An arginine projecting from one of its helices was the most distinctive residue of the site on the target, the anti-sigma B factor antagonist from Quadrisphaera sp. DSM 44207. All complexes here were modeled, and the outcomes drawn from them were predictions, not measurements.

Target sequence: MQSHRVGDRTVLRVTGELDVATAPHLDAAAHDALSTGCPLVVDLSTCTFLDSTGARAVGLVARAGARAGAAVALVCPPSARIPRRVVDHVGLAVVVPVVDTLDEALRA

Starting minibinder, 89 residues: SPNGFSPEDFREIAAWIAGNFRDPEIKDEFFDLLDRIRDTSGEEAREAVRELKRALKEKEPLLGPLSPEAEAQYRRVKEILDRFEREAA

Predicted complex (target, then binder):
């Protein structure tokens, strides 16, 4: 998992799997990012595997952002096919804005 | 959807599938069936529910030991599917 800044936002890019083994890394990185008060983007564009533990981890990041007053968005393009199907079917859009591209997340 | 599944029911079934089957082809198969249930009604939706129940039973040997939470969710999934099959038109 990779963390970097783009403008006023922190971008956490997940490469490979987001599941029980890797979700704690997202949680830790999100807590660090939210401590700065900056808006946060979770970027699944290079994610190849997503399960319910991973989806729940994203939902928890969104809730932590809301408590901290920091905007959170999720990038999950259609090209990340199975992760996007999980995102759509578990209904993550109910708790976090889901957009197709990093550019869309940055314009918000 | 006109078929009687609540959005919460769909999400619960989807979450259980995503959490308990790692193979993306299996996820894809189940999500296709969920789409058919959502997008159809009457006997067509009931047939899709029966197909989903058959697929779950066929794939049960692929499940490892389930946590108590995953087992409870599976029981709810089966109850949701059984209810829909009996009550949906």
């Amino acid at each position: 998992m990779q963390s970097h800044r783009v403008g006023d936002r922190t971008v956490l890019r997940v490469t490979g799997e987001l599941d029980v083994a890797t979700a704690p890394h997202l949680d830790a990185a999100a807590h660090d990012a939210l401590s700065t008060g900056c808006p946060l983007v979770v970027d699944l564009s290079t994610c190849t595997f997503l399960d319910s533990t991973g989806a729940r981890a994203v939902g928890l990041v969104a809730r932590a952002g809301a408590r901290a007053g920091a905007a959170v968005a999720l990038v999950c393009p259609p090209s990340a096919r199975i992760p996007r199907r999980v995102v759509d079917h578990v209904g993550l859009a109910v708790v976090v804005p889901v957009v197709d591209t990093l550019d869309e997340a940055l314009r918000a | 959807s006109p078929n009687g599944f609540s959005p919460e029911d769909f999400r619960e079934i989807a979450a259980w599938i995503a959490g308990n089957f790692r193979d993306p082809e299996i996820k894809d198969e189940f999500f296709d069936l969920l789409d058919r249930i959502r997008d159809t009604s009457g006997e067509e939706a009931r047939e899709a529910v029966r197909e989903l129940k058959r697929a779950l039973k066929e794939k049960e040997p692929l499940l490892g030991p389930l946590s108590p939470e995953a087992e409870a969710q599976y029981r709810r999934v089966k109850e949701i599917l059984d209810r829909f099959e009996r009550e949906a038109a």

That arginine, Arg85, formed salt bridges with Asp28, Asp32 and Asp35 on the binder's second helix, while binder Phe31 lay against target Arg85, Val86 and His89. The binder's first helix ran from target Val90 to Ser52, and the following loop reached target Asp19 and Phe49. Each trial mutated the best design so far, called the parent.

## Trial 1: Positions 28 and 31

The pair p.Asp28Asn and p.Phe31Tyr was strongly disfavored by the calculation. It removed the charge that had paired with target Arg81 and Arg85, and added a hydroxyl to the ring beside Val86 and His89. Lost attraction or a buried polar group could have been responsible, but no reliable complex emerged.

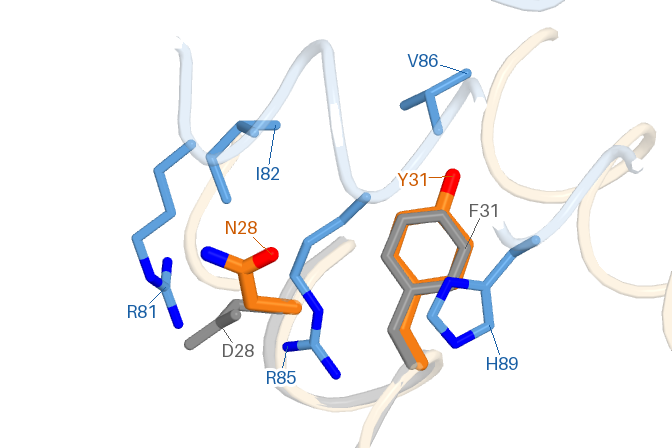
Mutations p.Phe31Tyr and p.Asp28Asn overlaid on the parent's pose, with old side chains gray, new ones orange, and target Arg81, Arg85, Val86 and His89 blue. Only one of the repeated predictions is pictured each time, with dashes for its possible hydrogen bonds; the description keeps to bonds found in a majority of the models.

## Trial 2: Positions 22 and 34

Combining p.Arg22Tyr with p.Leu34Phe gave a large predicted loss. The binder's loop arginine had bridged to target Asp19 and leaned on Phe49, while its Leu34 touched target His89. Tyrosine could not supply that charge, and phenylalanine added bulk. The docking became uncertain, with neither mutation isolated as the cause.

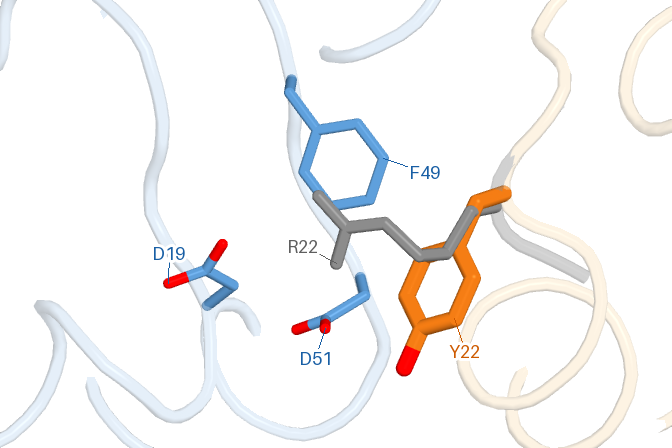
Mutation p.Arg22Tyr beside target Asp19, Phe49 and Asp51.

## Trial 3: Position 35

On its own, p.Asp35Tyr was expected to hurt badly. The aspartate had made a salt bridge to target Arg85 and a hydrogen bond to His89. The variant could not be placed reliably, suggesting that a large neutral ring was a poor substitute for a compact acid here.

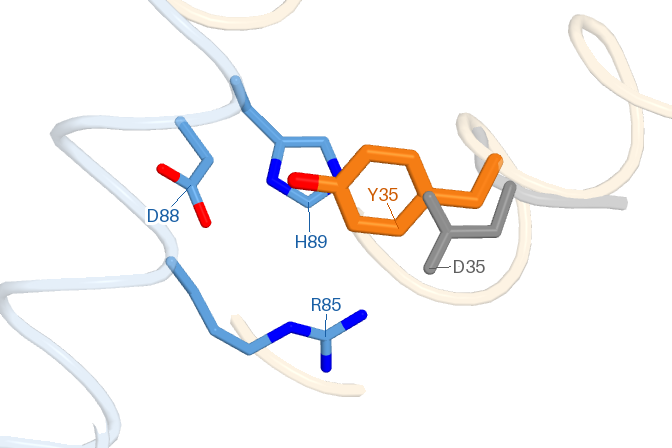
Mutation p.Asp35Tyr on the parent's pose, near target Arg85, Asp88 and His89.

## Trial 4: Positions 11 and 28

Together, p.Arg11Asn and p.Asp28Trp were predicted to be highly deleterious. The first shortened a first-helix side chain that had rested on target Val90 and Gly91; the second removed the acid facing target Arg81 and Arg85. Either might explain why no clear binding mode remained.

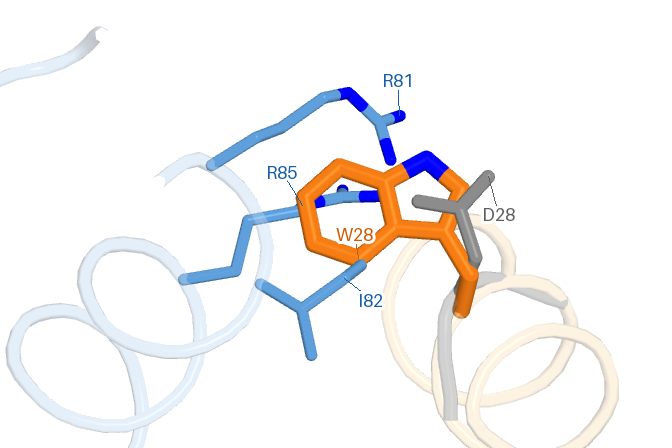
Mutation p.Asp28Trp on the parent's pose, near target Arg81, Ile82 and Arg85.

## Trial 5: Positions 31 and 32

The calculation heavily disfavored p.Phe31Ser with p.Asp32Glu. Serine gave up the ring that had covered target Arg85, Val86 and His89, whereas glutamate kept the charge facing Arg85 on a longer arm. Losing the ring seemed the likelier cause, although the mutations came together and the geometry was unresolved.

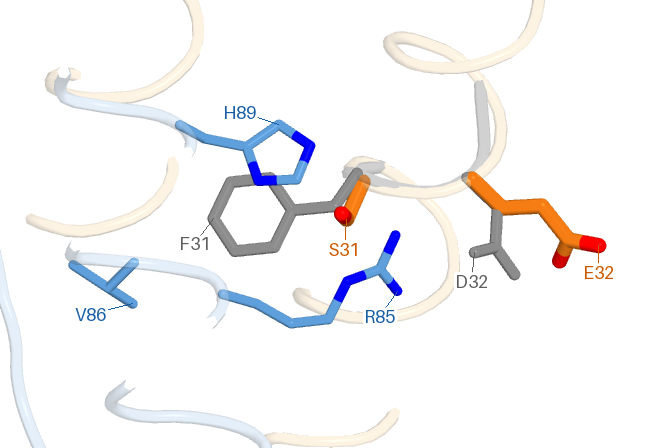
Mutations p.Phe31Ser and p.Asp32Glu on the parent's pose, with target Arg85, Val86 and His89.

## Trial 6: Positions 15 and 34

Introducing p.Ala15Ser and p.Leu34Val brought a predicted loss. Binder Ala15 had hydrogen-bonded through its backbone to target Ser52, but serine only grazed Ser52 and Val90. The new valine still met target His89, and binder Ala18 gained contact with Ser52. That gain apparently did not offset the missing bond or the smaller side chain at 34.

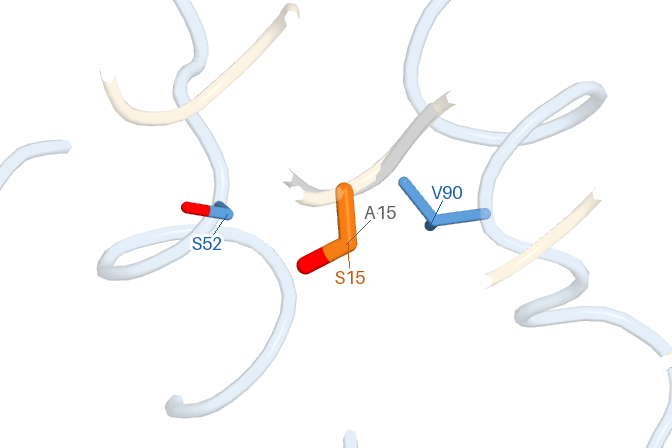
Mutation p.Ala15Ser beside target Ser52 and Val90.

## Trial 7: Position 14

The mutation p.Ala14Gly was predicted to be neutral and was not kept. Alanine had nestled against target His89 and Val90, which glycine scarcely reached, so this first-helix methyl group probably contributed little.

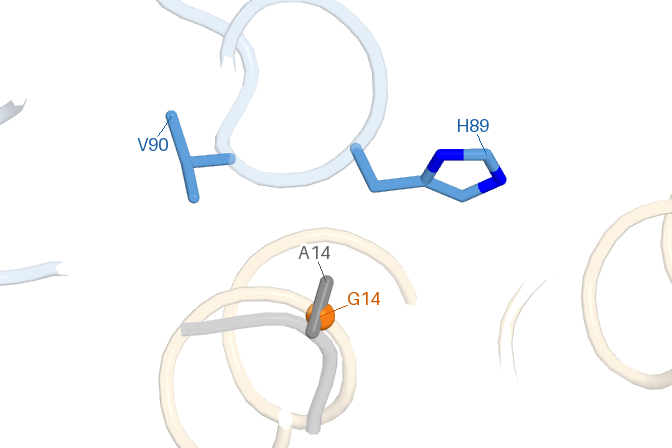
Mutation p.Ala14Gly beside target His89 and Val90.

## Trial 8: Positions 11 and 35

Pairing p.Arg11Phe with p.Asp35Pro was expected to hurt severely. A rigid ring replaced the flexible chain over target Val90 and Gly91, and proline removed the acid serving target Arg85 and His89. Proline may also have distorted the second helix, though the model was too uncertain to tell.

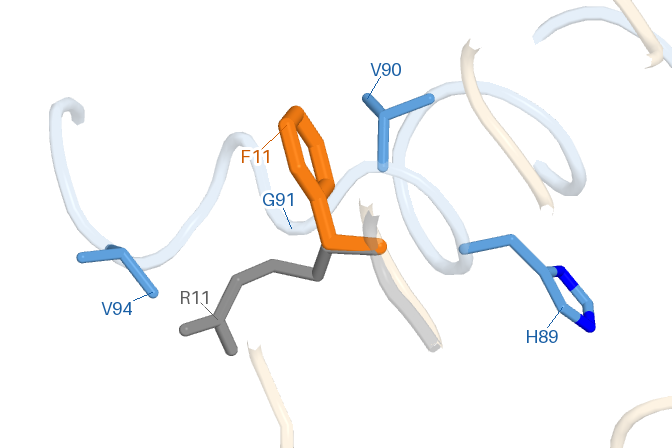
Mutation p.Arg11Phe on the parent's pose, near target His89, Val90, Gly91 and Val94.

## Trial 9: Position 41

The calculation favored p.Ser41Ala, and this variant became the parent. Neither residue at this binder loop position made lasting contact with the target, so direct contacts did not explain the gain.

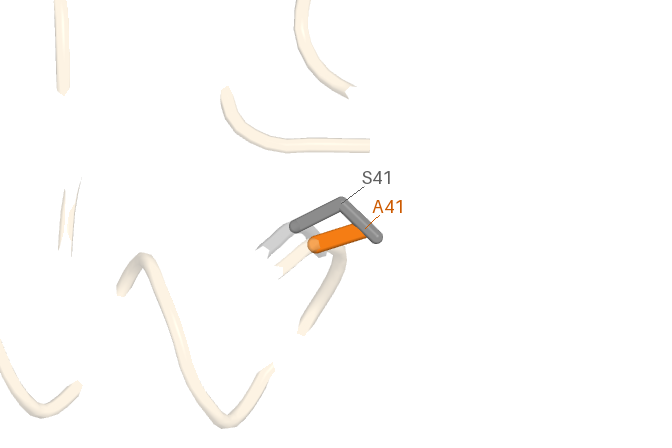
Mutation p.Ser41Ala, with no target residue close enough to draw.

## Trial 10: Position 31

In the new parent, p.Phe31Val produced a large predicted loss. Valine was still hydrophobic, but probably too short to span target Arg85, Val86 and His89 as the ring had. No dependable complex was obtained.

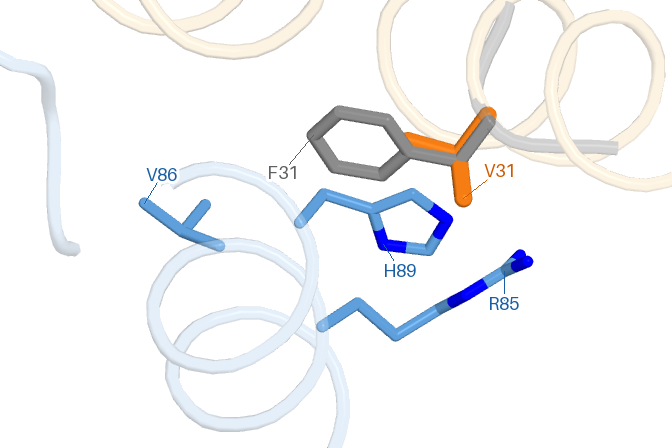
Mutation p.Phe31Val on the parent's pose, with target Arg85, Val86 and His89.

## Trial 11: Position 31

The mutation p.Phe31Ala was strongly disfavored by the calculation. Only a methyl remained to face target Arg85, Val86 and His89, and the binder's placement became doubtful. Because alanine generally suits helices, lost packing was a more plausible cause than a weakened helix.

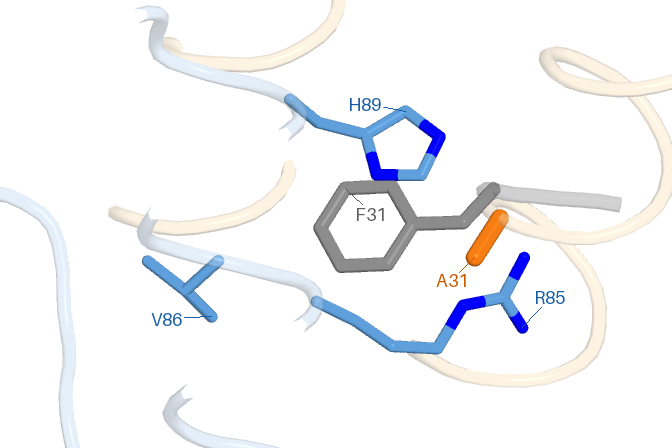
Mutation p.Phe31Ala on the parent's pose, with target Arg85, Val86 and His89.

## Trial 12: Position 11

The substitution p.Arg11Pro was predicted to be deleterious. Proline kept the contact with target Val90 but not Gly91. Binder Ala14 and Leu34 picked up contacts that this parent lacked, with target Val90 and His89 respectively, while binder Gly19 lost its backbone hydrogen bond to target Ser52. Proline may have shifted how the first helix sat.

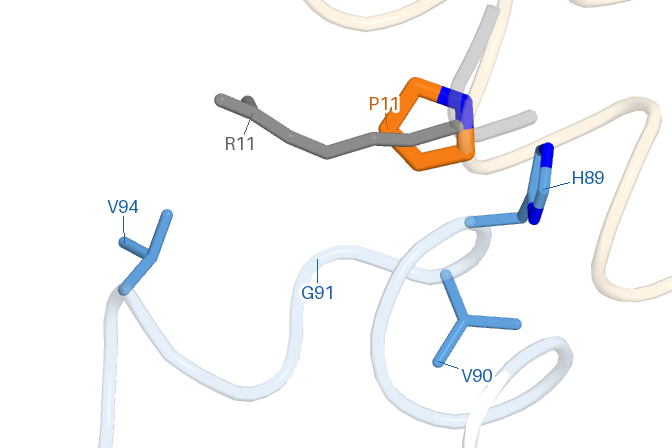
Mutation p.Arg11Pro beside target His89, Val90, Gly91 and Val94.

## Trial 13: Positions 14 and 22

With p.Ala14Met and p.Arg22His, the predicted loss was large. Methionine put a long chain where alanine had touched target His89. Histidine, shorter than arginine and mostly uncharged, was unlikely to preserve the salt bridge to target Asp19. Without a trustworthy complex, crowding and lost charge both remained possible.

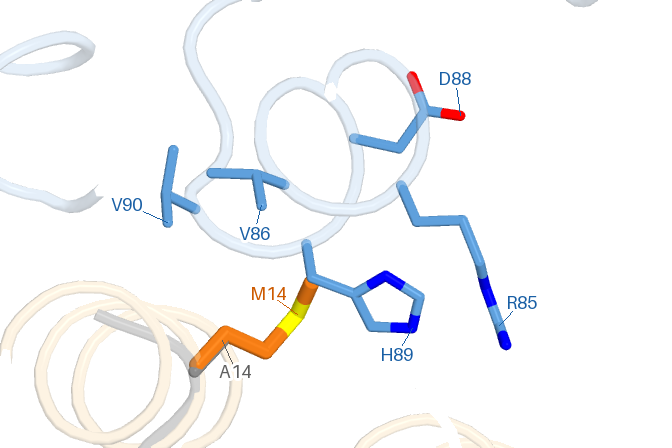
Mutation p.Ala14Met on the parent's pose, near target Val86, His89 and Val90.

## Trial 14: Position 31

The mutation p.Phe31Leu was expected to hurt greatly, and it left the docking unresolved. Even a sizable, helix-friendly hydrophobic residue did not replace phenylalanine against target Arg85, Val86 and His89, which suggested that the flat aromatic face mattered.

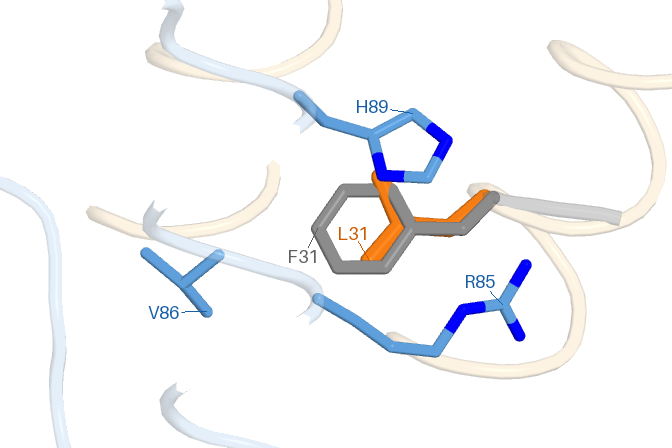
Mutation p.Phe31Leu on the parent's pose, with target Arg85, Val86 and His89.

## Trial 15: Position 19

The calculation sharply disfavored p.Gly19Leu. The binder's glycine had made a backbone hydrogen bond to target Ser52, whereas leucine merely brushed Asp51, Ser52 and Thr53. The added side chain probably kept the first helix from approaching closely.

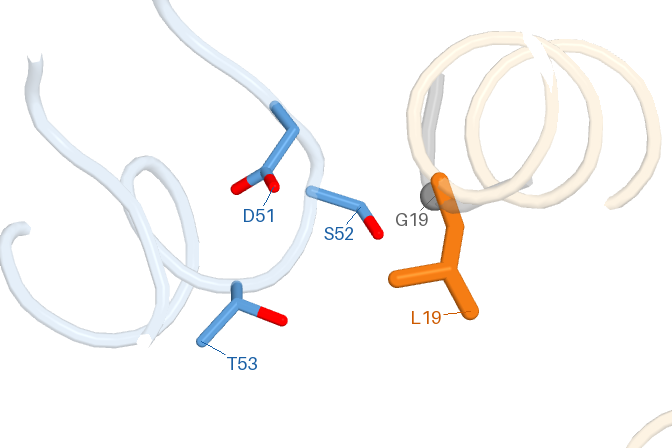
Mutation p.Gly19Leu beside target Asp51, Ser52 and Thr53.

## Trial 16: Positions 27 and 73

Together, p.Lys27Leu and p.Gln73His were predicted to be beneficial, and both were carried forward. On the second helix, lysine had touched target Val86; leucine met target Ile82 instead. Binder Ala14 and Leu34 also regained contact with target Val90 and His89, respectively. Position 73, on the fourth helix, had no persistent target contact before or after. Leucine plausibly suited a nonpolar patch near the target's arginines, but its effect was not isolated.

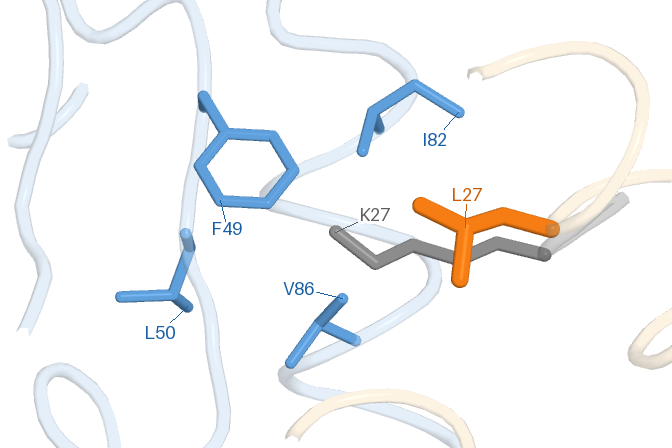
Mutation p.Lys27Leu beside target Phe49, Leu50, Ile82 and Val86.

## Trial 17: Position 6

The mutation p.Ser6Ala gave a predicted gain and was kept. This binder loop position had no stable contact with the target in either form, leaving the improvement unexplained.

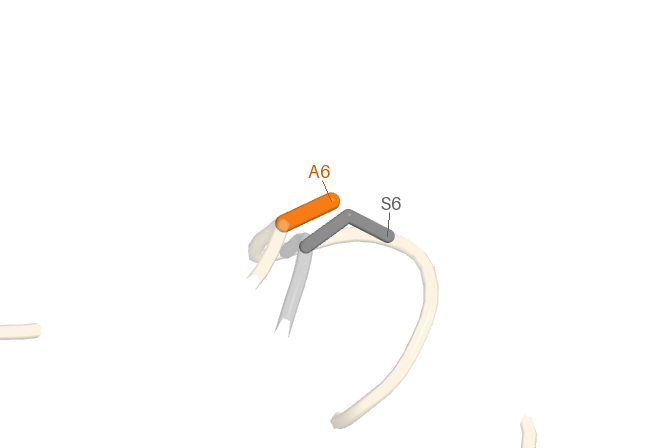
Mutation p.Ser6Ala, with no target residue close enough to draw.

## The resulting design

The best design carried p.Ser6Ala, p.Lys27Leu, p.Ser41Ala and p.Gln73His, and the calculation favored it far above the start.

Final sequence: SPNGFAPEDFREIAAWIAGNFRDPEILDEFFDLLDRIRDTAGEEAREAVRELKRALKEKEPLLGPLSPEAEAHYRRVKEILDRFEREAA

Its confidently modeled interface retained most of the original contacts. Binder Ala18 now shared a backbone-to-backbone hydrogen bond with target Ser52, while binder Leu27 was no longer among the steady contacts.

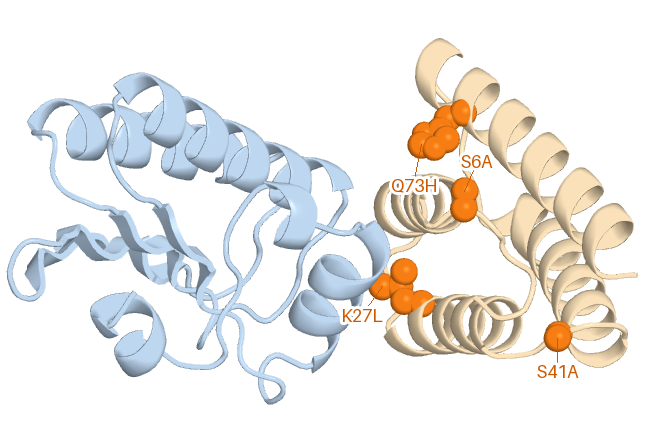
The final complex, with the target pale blue, the binder pale orange, and side chains that differ from the start as orange spheres.

## What the target wanted

The predictions favored a binder helix presenting acids at 28, 32 and 35 toward target Arg85 and its neighbors Arg81 and His89, with phenylalanine at 31. Single mutations supported binder Phe31 and Asp35. The case for Asp28, Asp32 and Leu34, and for Arg22 opposite target Asp19, rested on modeled contacts and paired mutations.

On the binder's first helix, they favored glycine at 19, with alanines at 15 and 18 likewise bringing the backbone close to target Ser52. Arginine remained at 11, over target Val90 and Gly91, while position 14 accepted alanine or glycine. Predicted gains came from loop alanines at 6 and 41, and from Leu27 together with His73, all of which left the central side chains intact. By these calculations, the changes to avoid were a smaller, nonaromatic residue at 31, removal of the salt-bridging charges, bulk at 19 and proline in the contacting helices.